# Interface substitutions in a minibinder for 8-oxo-dGTP diphosphatase

Target, 8-oxo-dGTP diphosphatase: MKVIKVVAAIIHEDHKILIAKRNYGEFDGLFEFPGGKVEPGETGEEAIVREIQEEMHVDIAVERFYTNVQYDYPTFHLDMDCYLCHLEDHHLKLDAHSEVKWIDHDDPSIKWCPADTFVINTLIERGF

Starting minibinder, 77 residues: QLSEEERKKIREEYARLRKIYKREIFAWLEKNGITLAQLMTAAEKMGFPGFGYDPDAYKFFKDPENRKRILEIVRSQ

Backbone model:
């Protein structure tokens, strides 16, 4: 099975985290932690800074690695490293998402992409 | 193991190529009156999920048959 290496950002501010609703594909309308594929020559930290700039047009600073998610989709295996980050500016422009939300708790109205359920559950377990 | 200098050169080359790819993709989107979300959705239906600006995505995009199929998918919806 093909493995896709991706990174995701857990962007936090004032005890809230940023989540983003996808605007395309099978998971259109589901929430995720924004990110994307790691490219040749990049560390995970370098990749997530680039991905957030590409998708949301903002700069972030990476604080630390947070968790890893391993998830099997029907045609590929996802290997996702999640980094705790903060915004260096607030002028978001959304290319791949229809909205963003700042949340301080999970609730039933938030419909998650499959792999991202593991991230939010880990956040809750560690005292989000 | 690649040195930090070697890694930096690779990143810079990919950054250069990504600017070119992004420019060409957006020009094509504008020319055809479709959105990036529509392109990404069509690419996923064609078996290419997670379309972006990496070299594999660009190779997929540059194939004229893939561009034709993308337009067919987008315009059928």
């Amino acid at each position: 099975m093909k493995v896709i290496k991706v990174v995701a950002a857990i962007i936090h501010e004032d005890h809230k985290i940023l989540i983003a609703k996808r605007n395309y594909g099978e998971f259109d309308g589901l929430f995720e932690f924004p990110g994307g594929k790691v490219e040749p020559g990049e560390t995970g930290e370098e990749a997530i800074v680039r991905e957030i700039q590409e998708e949301m047009h903002v700069d972030i600073a990476v604080e630390r690695f947070y968790t890893n998610v391993q998830y099997d989709y029907p045609t590929f295996h996802l290997d996702m490293d999640c980094y705790l980050c903060h915004l260096e500016d607030h002028h978001l422009k959304l290319d791949a998402h229809s909205e963003v939300k700042w949340i301080d708790h999970d609730d039933p109205s938030i419909k998650w992409c499959p792999a991202d359920t593991f991230v939010i559950n880990t956040l809750i377990e560690r005292g989000f | 193991q690649l040195s930090e200098e070697e890694r930096k050169k690779i990143r810079e080359e990919y950054a250069r190529l990504r600017k070119i790819y992004k420019r060409e993709i957006f020009a094509w989107l504008e020319k055809n009156g479709i959105t990036l979300a529509q392109l990404m959705t069509a690419a996923e239906k064609m078996g290419f999920p997670g379309f972006g600006y990496d070299p594999d995505a660009y190779k997929f995009f540059k194939d004229p048959e893939n561009r034709k199929r993308i337009l067919e998918i987008v315009r059928s919806q």

The site on the target includes a loop from Asn23 to Glu26, another from Glu39 to Thr43, and a charged helix carrying Glu46, Arg50, Glu51 and Glu54. Neighbouring strands supply Ile4, Val6, Lys37, Phe76 and Leu78. The binder's first helix lies against the Glu39 loop and the charged helix, its second meets the Asn23 loop, and the loop that follows reaches Lys37.

All structures and binding outcomes here come from a prediction model, not from measurement. Each design is built on and compared with the incumbent, the best design so far. Substitutions are always in the binder.

## The binder's loop and second helix

Tyrosine in place of Gly50 is predicted to be strongly beneficial. Glycine offers only a backbone hydrogen bond to the target's Lys37. Tyrosine keeps it and packs against Ile4, Val6, Lys37, Phe76 and Leu78, probably burying a greasy patch that glycine leaves uncovered. The binder's Asp54 also gains a salt bridge to Lys37 and contact with Glu39. This design becomes the incumbent.

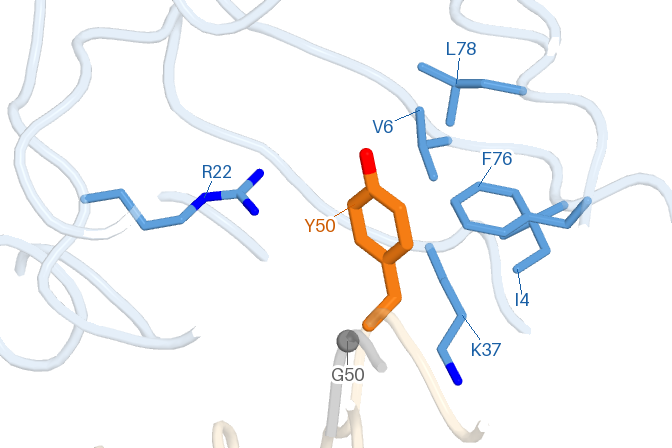
Tyrosine in place of Gly50 near the target's Ile4, Val6, Lys37, Phe76 and Leu78, with the old residue gray, the new orange and the target blue. The close-ups each come from a single predicted structure, whose polar contacts are dashed; the discussion ignores those that don't recur across predictions.

With serine in place of Thr41, computed binding goes down. Both residues hydrogen-bond to the backbone of the target's Gly25, but only threonine packs against it, so its extra methyl group seems useful. Thr41 stays.

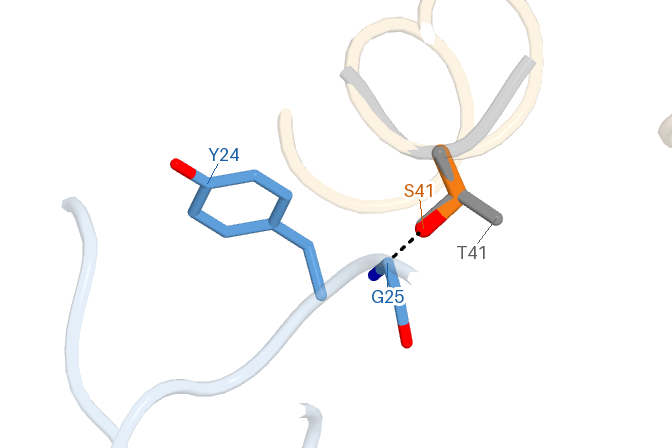
Serine in place of Thr41, beside the target's Tyr24 and Gly25.

Isoleucine in place of Leu36, phenylalanine in place of Glu44 and tryptophan in place of Tyr53 are together predicted to be very damaging. The model cannot place this binder with confidence. Of the original residues, only Glu44 has substantial contacts, lying against the target's Gly25 and hydrogen-bonding to the Glu26 backbone. That makes it a suspect, though any of the three could contribute.

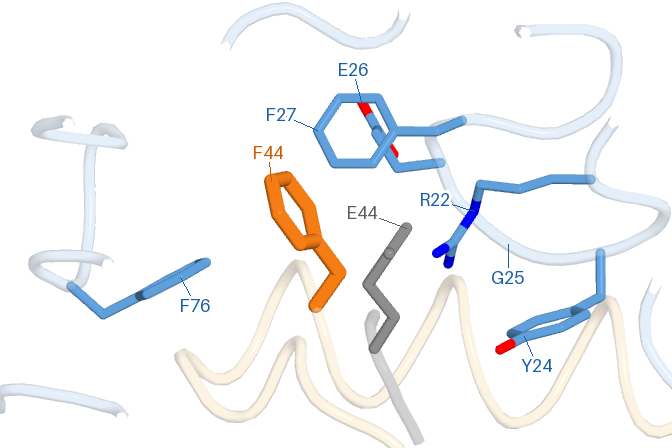
Phenylalanine in place of Glu44, with the target's Gly25, Glu26 and Phe76.

Lysine in place of Met40 is superior by the score and is carried forward. Both side chains pack on the target's Tyr24, so the contacts do not explain the gain. Lysine may suit this acidic target by adding positive charge while its hydrocarbon stem still covers the ring.

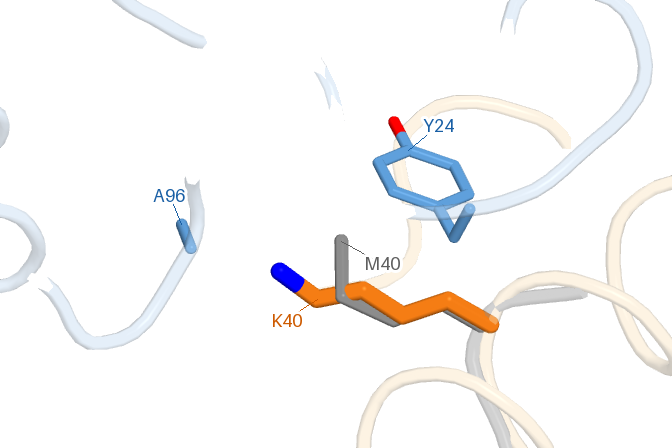
Lysine in place of Met40, near the target's Tyr24 and Ala96.

Serine in place of Gly52 is predicted to be neutral. Glycine has no stable contact, serine merely grazes the target's Lys37, and the binder's Asp54 loses its packing on Glu39. There appears to be room for a small side chain, but the incumbent stands.

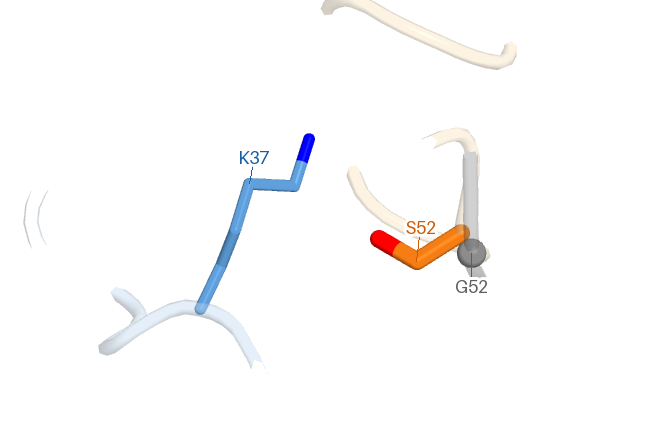
Serine in place of Gly52, next to the target's Lys37.

## The first helix and the target's acidic face

Combining isoleucine in place of Glu4, alanine in place of Arg7 and leucine in place of Tyr53 is predicted to be deleterious. Removing Glu4 takes a like charge away from the target's Glu46, but alanine gives up Arg7's salt bridge to that residue and its hydrogen bond to the Gly41 backbone. Position 53 stays peripheral. The arginine is the likeliest loss, though it is not tested alone.

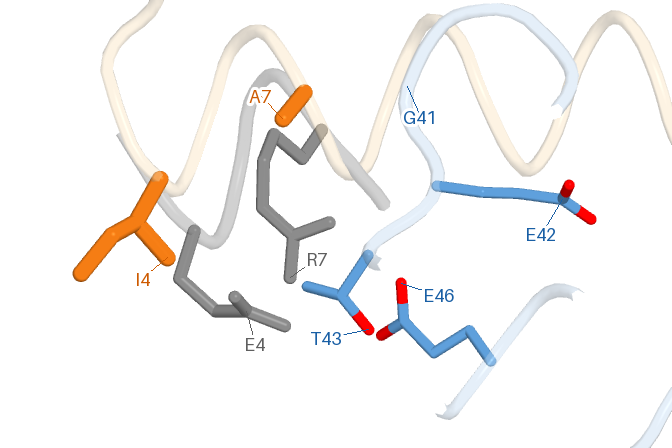
Alanine in place of Arg7 and isoleucine in place of Glu4, by the target's Gly41 and Glu46.

Computed binding drops sharply with threonine in place of Arg11, leucine in place of Tyr14 and tryptophan in place of Phe48. No reliable pose emerges. In the incumbent, Arg11 lies across the target's Gly41 and Glu42 and pairs with Glu46, Tyr14 covers Pro40, and Phe48 only brushes Lys37. The effects of the three cannot be separated.

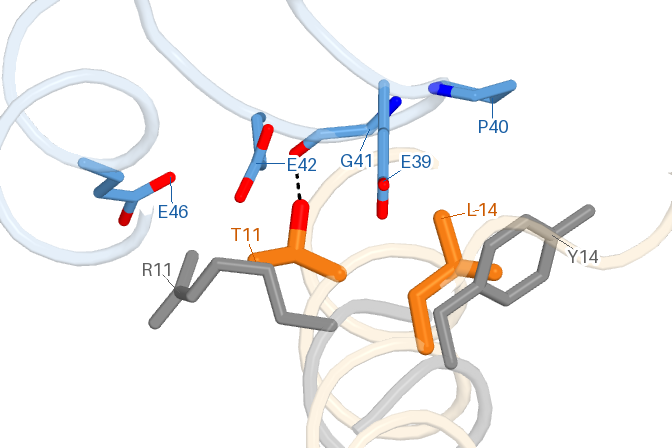
Threonine in place of Arg11 and leucine in place of Tyr14, with the target's Pro40, Gly41, Glu42 and Glu46.

Leucine in place of Ile10 is predicted to be tolerated, with no real gain. Both isomers pack on the target's Pro40 and Gly41, suggesting that this spot accepts either branching pattern. Ile10 is retained.

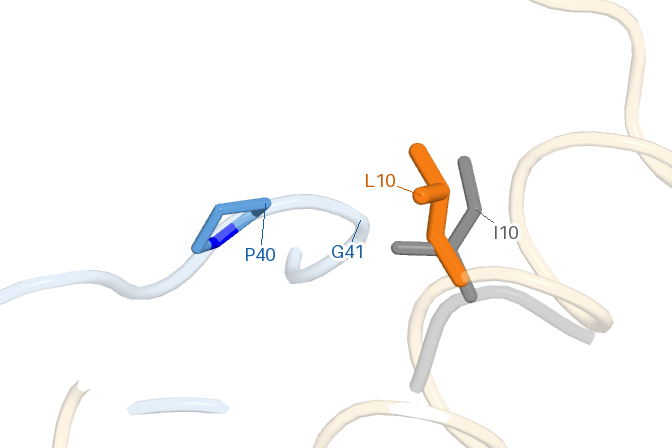
Leucine in place of Ile10, against the target's Pro40 and Gly41.

A design with tyrosine in place of Arg18, isoleucine in place of Lys40 and histidine in place of Tyr53 is far inferior by the score. Its position on the target is uncertain. It removes Arg18's salt bridges to the target's Glu39 and Glu54, replaces the lysine resting on Tyr24 and alters a marginal contact at 53. Losing two positive charges against an acidic target is a plausible cause.

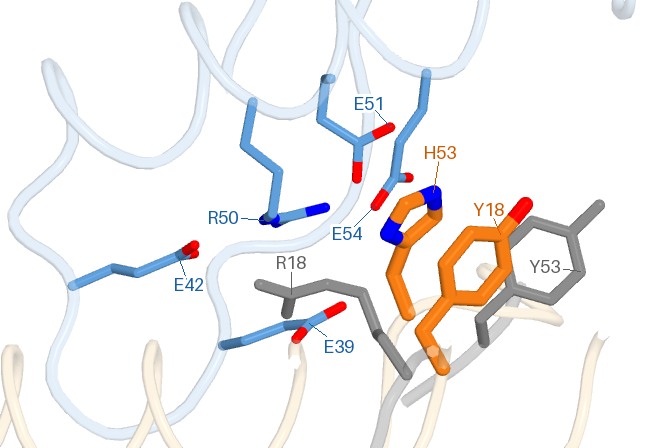
Tyrosine in place of Arg18 and histidine in place of Tyr53, laid onto the earlier design's pose near the target's Glu39, Arg50 and Glu54.

Tyrosine in place of Arg11, serine in place of Phe48 and arginine in place of Asp54 are predicted to be highly deleterious as a set. Again the model finds no convincing arrangement. The old salt bridges from Arg11 to the target's Glu46 and from Asp54 to Lys37 are no longer possible, and the new arginine could repel Lys37. Which change matters most is unresolved.

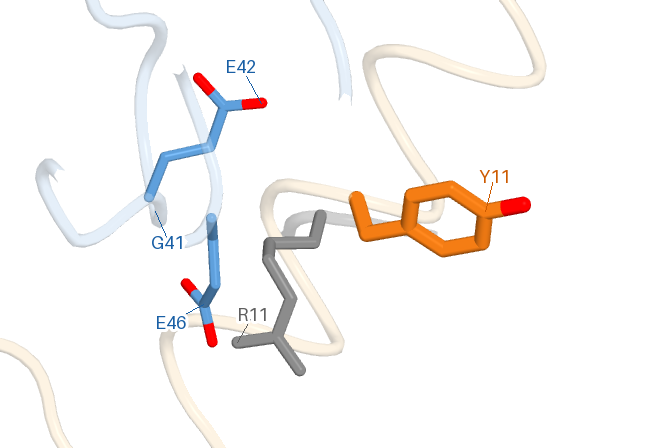
Tyrosine in place of Arg11, laid onto the earlier design's pose beside the target's Gly41, Glu42 and Glu46.

## The strand patch and the Asn23 loop

With proline in place of Arg7, glycine in place of Ala37 and arginine in place of Tyr50, computed binding falls steeply. Proline loses Arg7's bonds to the target's Gly41 and Glu46, and glycine loses the packing on Asn23. Both also tend to destabilize helices. The new arginine keeps the backbone bond to Lys37, but packs only on Val6 and brings positive charge near the target's Arg22. All three changes could be costly.

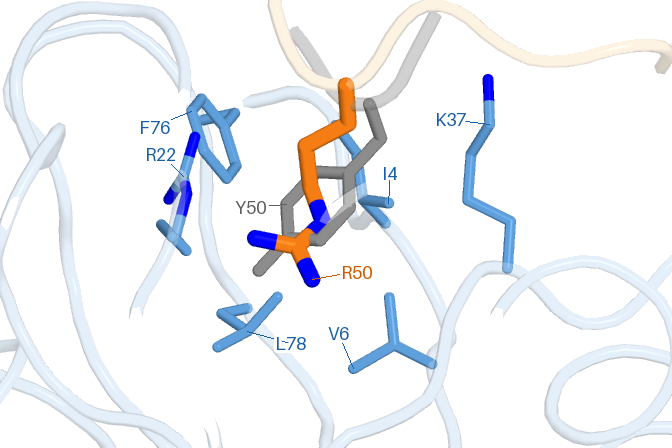
Arginine in place of Tyr50, among the target's Ile4, Val6, Arg22, Lys37, Phe76 and Leu78.

Tyrosine in place of Glu44 is predicted to be severely damaging. It hydrogen-bonds to the target's Glu26 and packs on Glu26 and Phe76, but gives up glutamate's fit against Gly25 and the Glu26 backbone. Elsewhere, the binder's Ala37 loses its packing on Asn23, and Asp54 its packing on Glu39. The ring may shift how the helix sits.

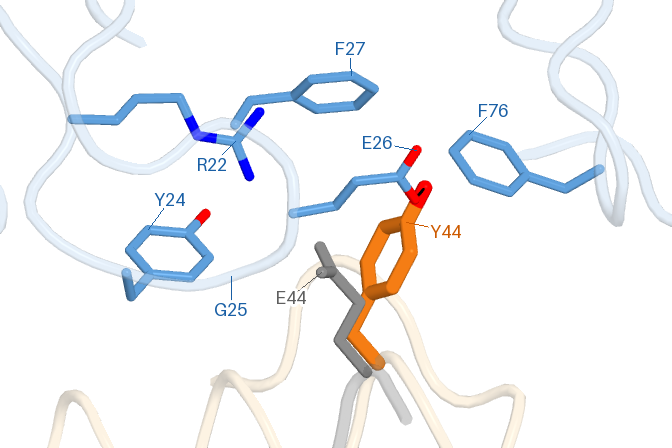
Tyrosine in place of Glu44, near the target's Gly25, Glu26 and Phe76.

Lysine in place of Glu44 also sends computed binding far down. It packs on the target's Glu26 and forms a salt bridge with it, yet loses the same Gly25 contact and backbone hydrogen bond. Glutamate can accept a hydrogen bond from a backbone amide and lysine cannot. Both single substitutions suggest that this backbone fit matters more than new side-chain contacts.

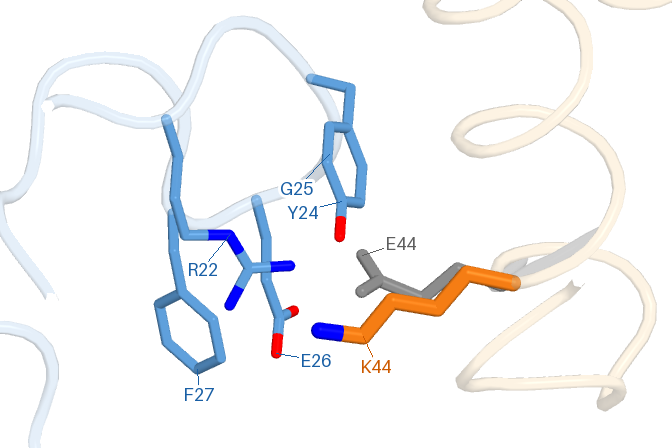
Lysine in place of Glu44, beside the target's Gly25 and Glu26.

## Contacts along both helices

Alanine in place of Glu4, leucine in place of Arg7 and leucine in place of Ile10 give a design that is much inferior by the score. None of these positions now holds a stable contact, so Arg7's bonds to the target's Gly41 and Glu46 vanish along with position 10's packing on Pro40 and Gly41. Since Leu10 is tolerated alone, the arginine may be what anchors this end of the helix.

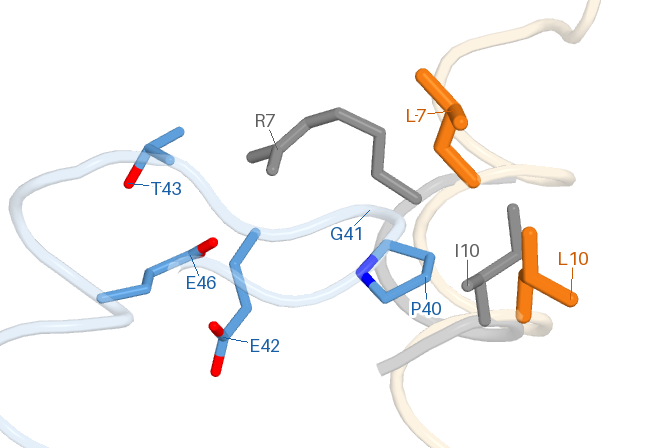
Leucine in place of both Arg7 and Ile10, with the target's Pro40, Gly41 and Glu46.

Lysine in place of Ala37, phenylalanine in place of Lys40 and leucine in place of Asp54 are jointly predicted to be very deleterious. The binder docks differently, with Phe40 on the target's Tyr73 and Pro74, and the other two just skimming Pro74 and Asp72. The new contacts evidently do not make up for the old ones with Asn23, Tyr24 and Lys37.

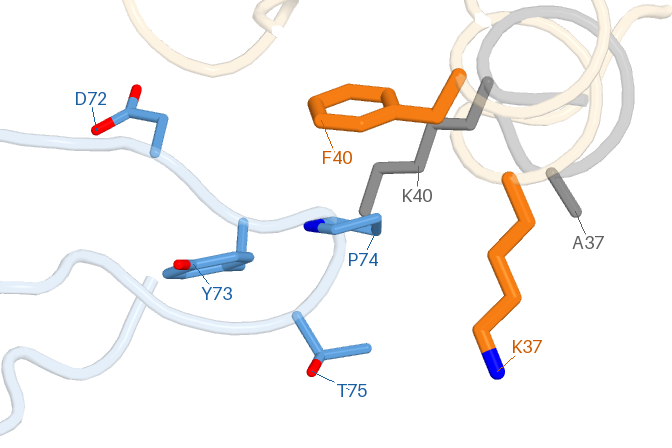
Phenylalanine in place of Lys40 and lysine in place of Ala37 near the target's Tyr73 and Pro74, with the old binder laid onto the new pose.

Asparagine in place of Arg18 lowers computed binding greatly. Arginine forms salt bridges with the target's Glu39 and Glu54 and packs on Glu39 and Arg50, whereas asparagine manages only a hydrogen bond to Glu39. Length and positive charge appear valuable here, despite the like charge of the target's Arg50.

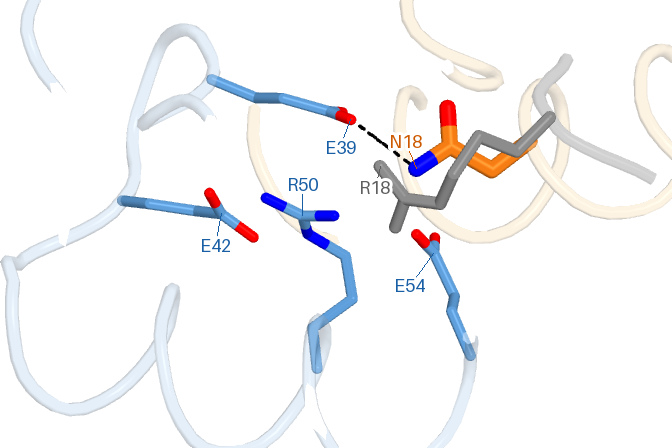
Asparagine in place of Arg18, facing the target's Glu39, Arg50 and Glu54.

## The first helix and the binder's loop

Glutamine in place of Arg7, valine in place of Ala37 and tryptophan in place of Tyr50 are predicted to do heavy damage together. No dependable pose results. Glutamine lacks the charge that pairs with the target's Glu46, while the larger residues may crowd Asn23 and the patch around Val6. Tryptophan's own effect remains unknown.

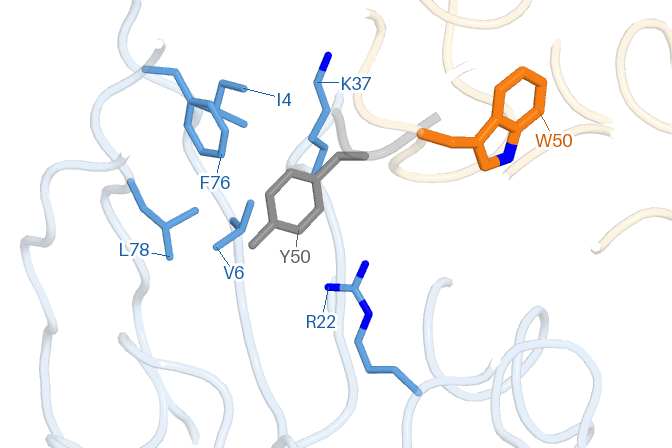
Tryptophan in place of Tyr50, with the target's Ile4, Val6, Lys37, Phe76 and Leu78.

Valine in place of Arg11, serine in place of Gly52 and lysine in place of Pro55 are predicted to be advantageous, and all three enter the incumbent. Valine still packs on the target's Gly41 and Glu42 but drops the Glu46 salt bridge, which is therefore dispensable in this combination. Ser52 grazes the target's Lys37 and Glu54, and position 55 has no stable contact before or after.

Elsewhere, the binder's Arg18 gains a salt bridge to Glu51 and Tyr53 settles on the target's Glu54, while Ile10 loses its packing on Gly41 and Asp54 moves off Glu39. A small repositioning may explain the gain, but no single substitution can be credited.

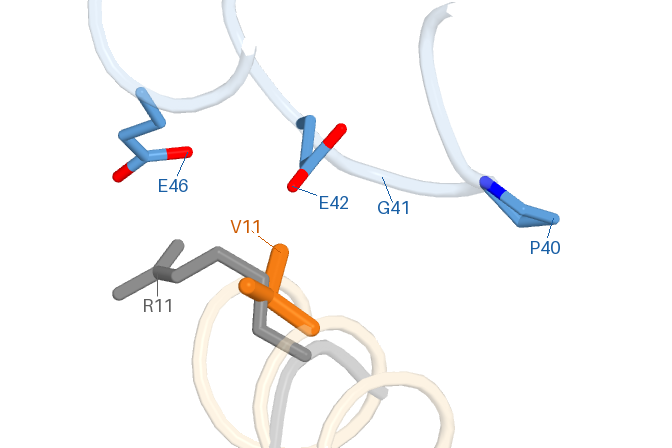
Valine in place of Arg11, by the target's Gly41, Glu42 and Glu46.

With phenylalanine in place of Tyr50, computed binding goes down sharply. Only a hydroxyl is removed, yet the residue loses all stable contact with the target. The binder's Arg18, Pro49 and Tyr53 also lose contacts with the target's Glu51, Ile4 and Glu54, respectively. No hydrogen bond from that hydroxyl is seen, so the contacts leave its importance unexplained. Tyr50 stays.

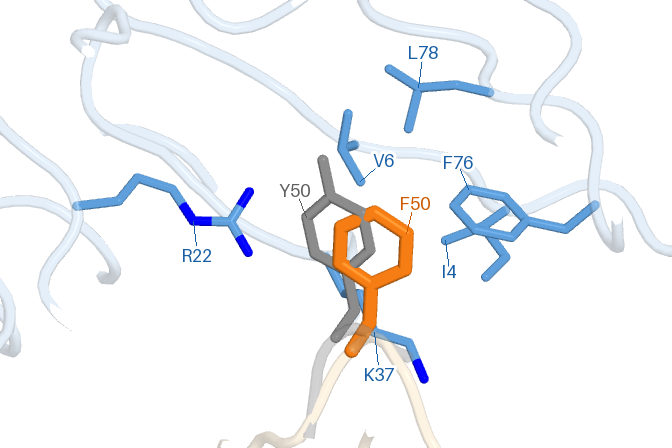
Phenylalanine in place of Tyr50, with the target's Ile4, Val6, Lys37, Phe76 and Leu78.

## The whole interface

The best design carries Val11, Lys40, Tyr50, Ser52 and Lys55. It is far superior to the start by the score, and its interface is predicted with confidence.

Its sequence: QLSEEERKKIVEEYARLRKIYKREIFAWLEKNGITLAQLKTAAEKMGFPYFSYDKDAYKFFKDPENRKRILEIVRSQ

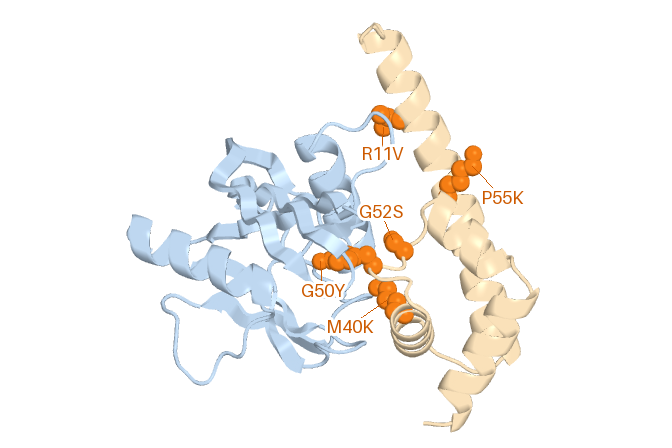
The whole final complex, with the target pale blue, the binder pale orange and side chains that differ from the start as orange spheres.

The predictions favor tyrosine at binder position 50, covering the target's Ile4, Val6, Phe76 and Leu78, with Asp54 nearby to pair with Lys37. On the acidic face they favor the long, positive Arg18 and probably Arg7, although the latter is only ever changed alongside other residues. Ile10, Val11 and Tyr14 supply nonpolar packing from Pro40 to Glu42. Along the target's Asn23 loop, the preferred binder residues are Lys40 over Tyr24, and Thr41 and Glu44 hydrogen-bonded to the backbone, with the small Ala37 retained.

The predictions argue against phenylalanine at 50, a short neutral residue at 18, serine at 41, and tyrosine or lysine at 44. For this target, they do not favor trading an existing backbone fit for an extra ring contact or salt bridge.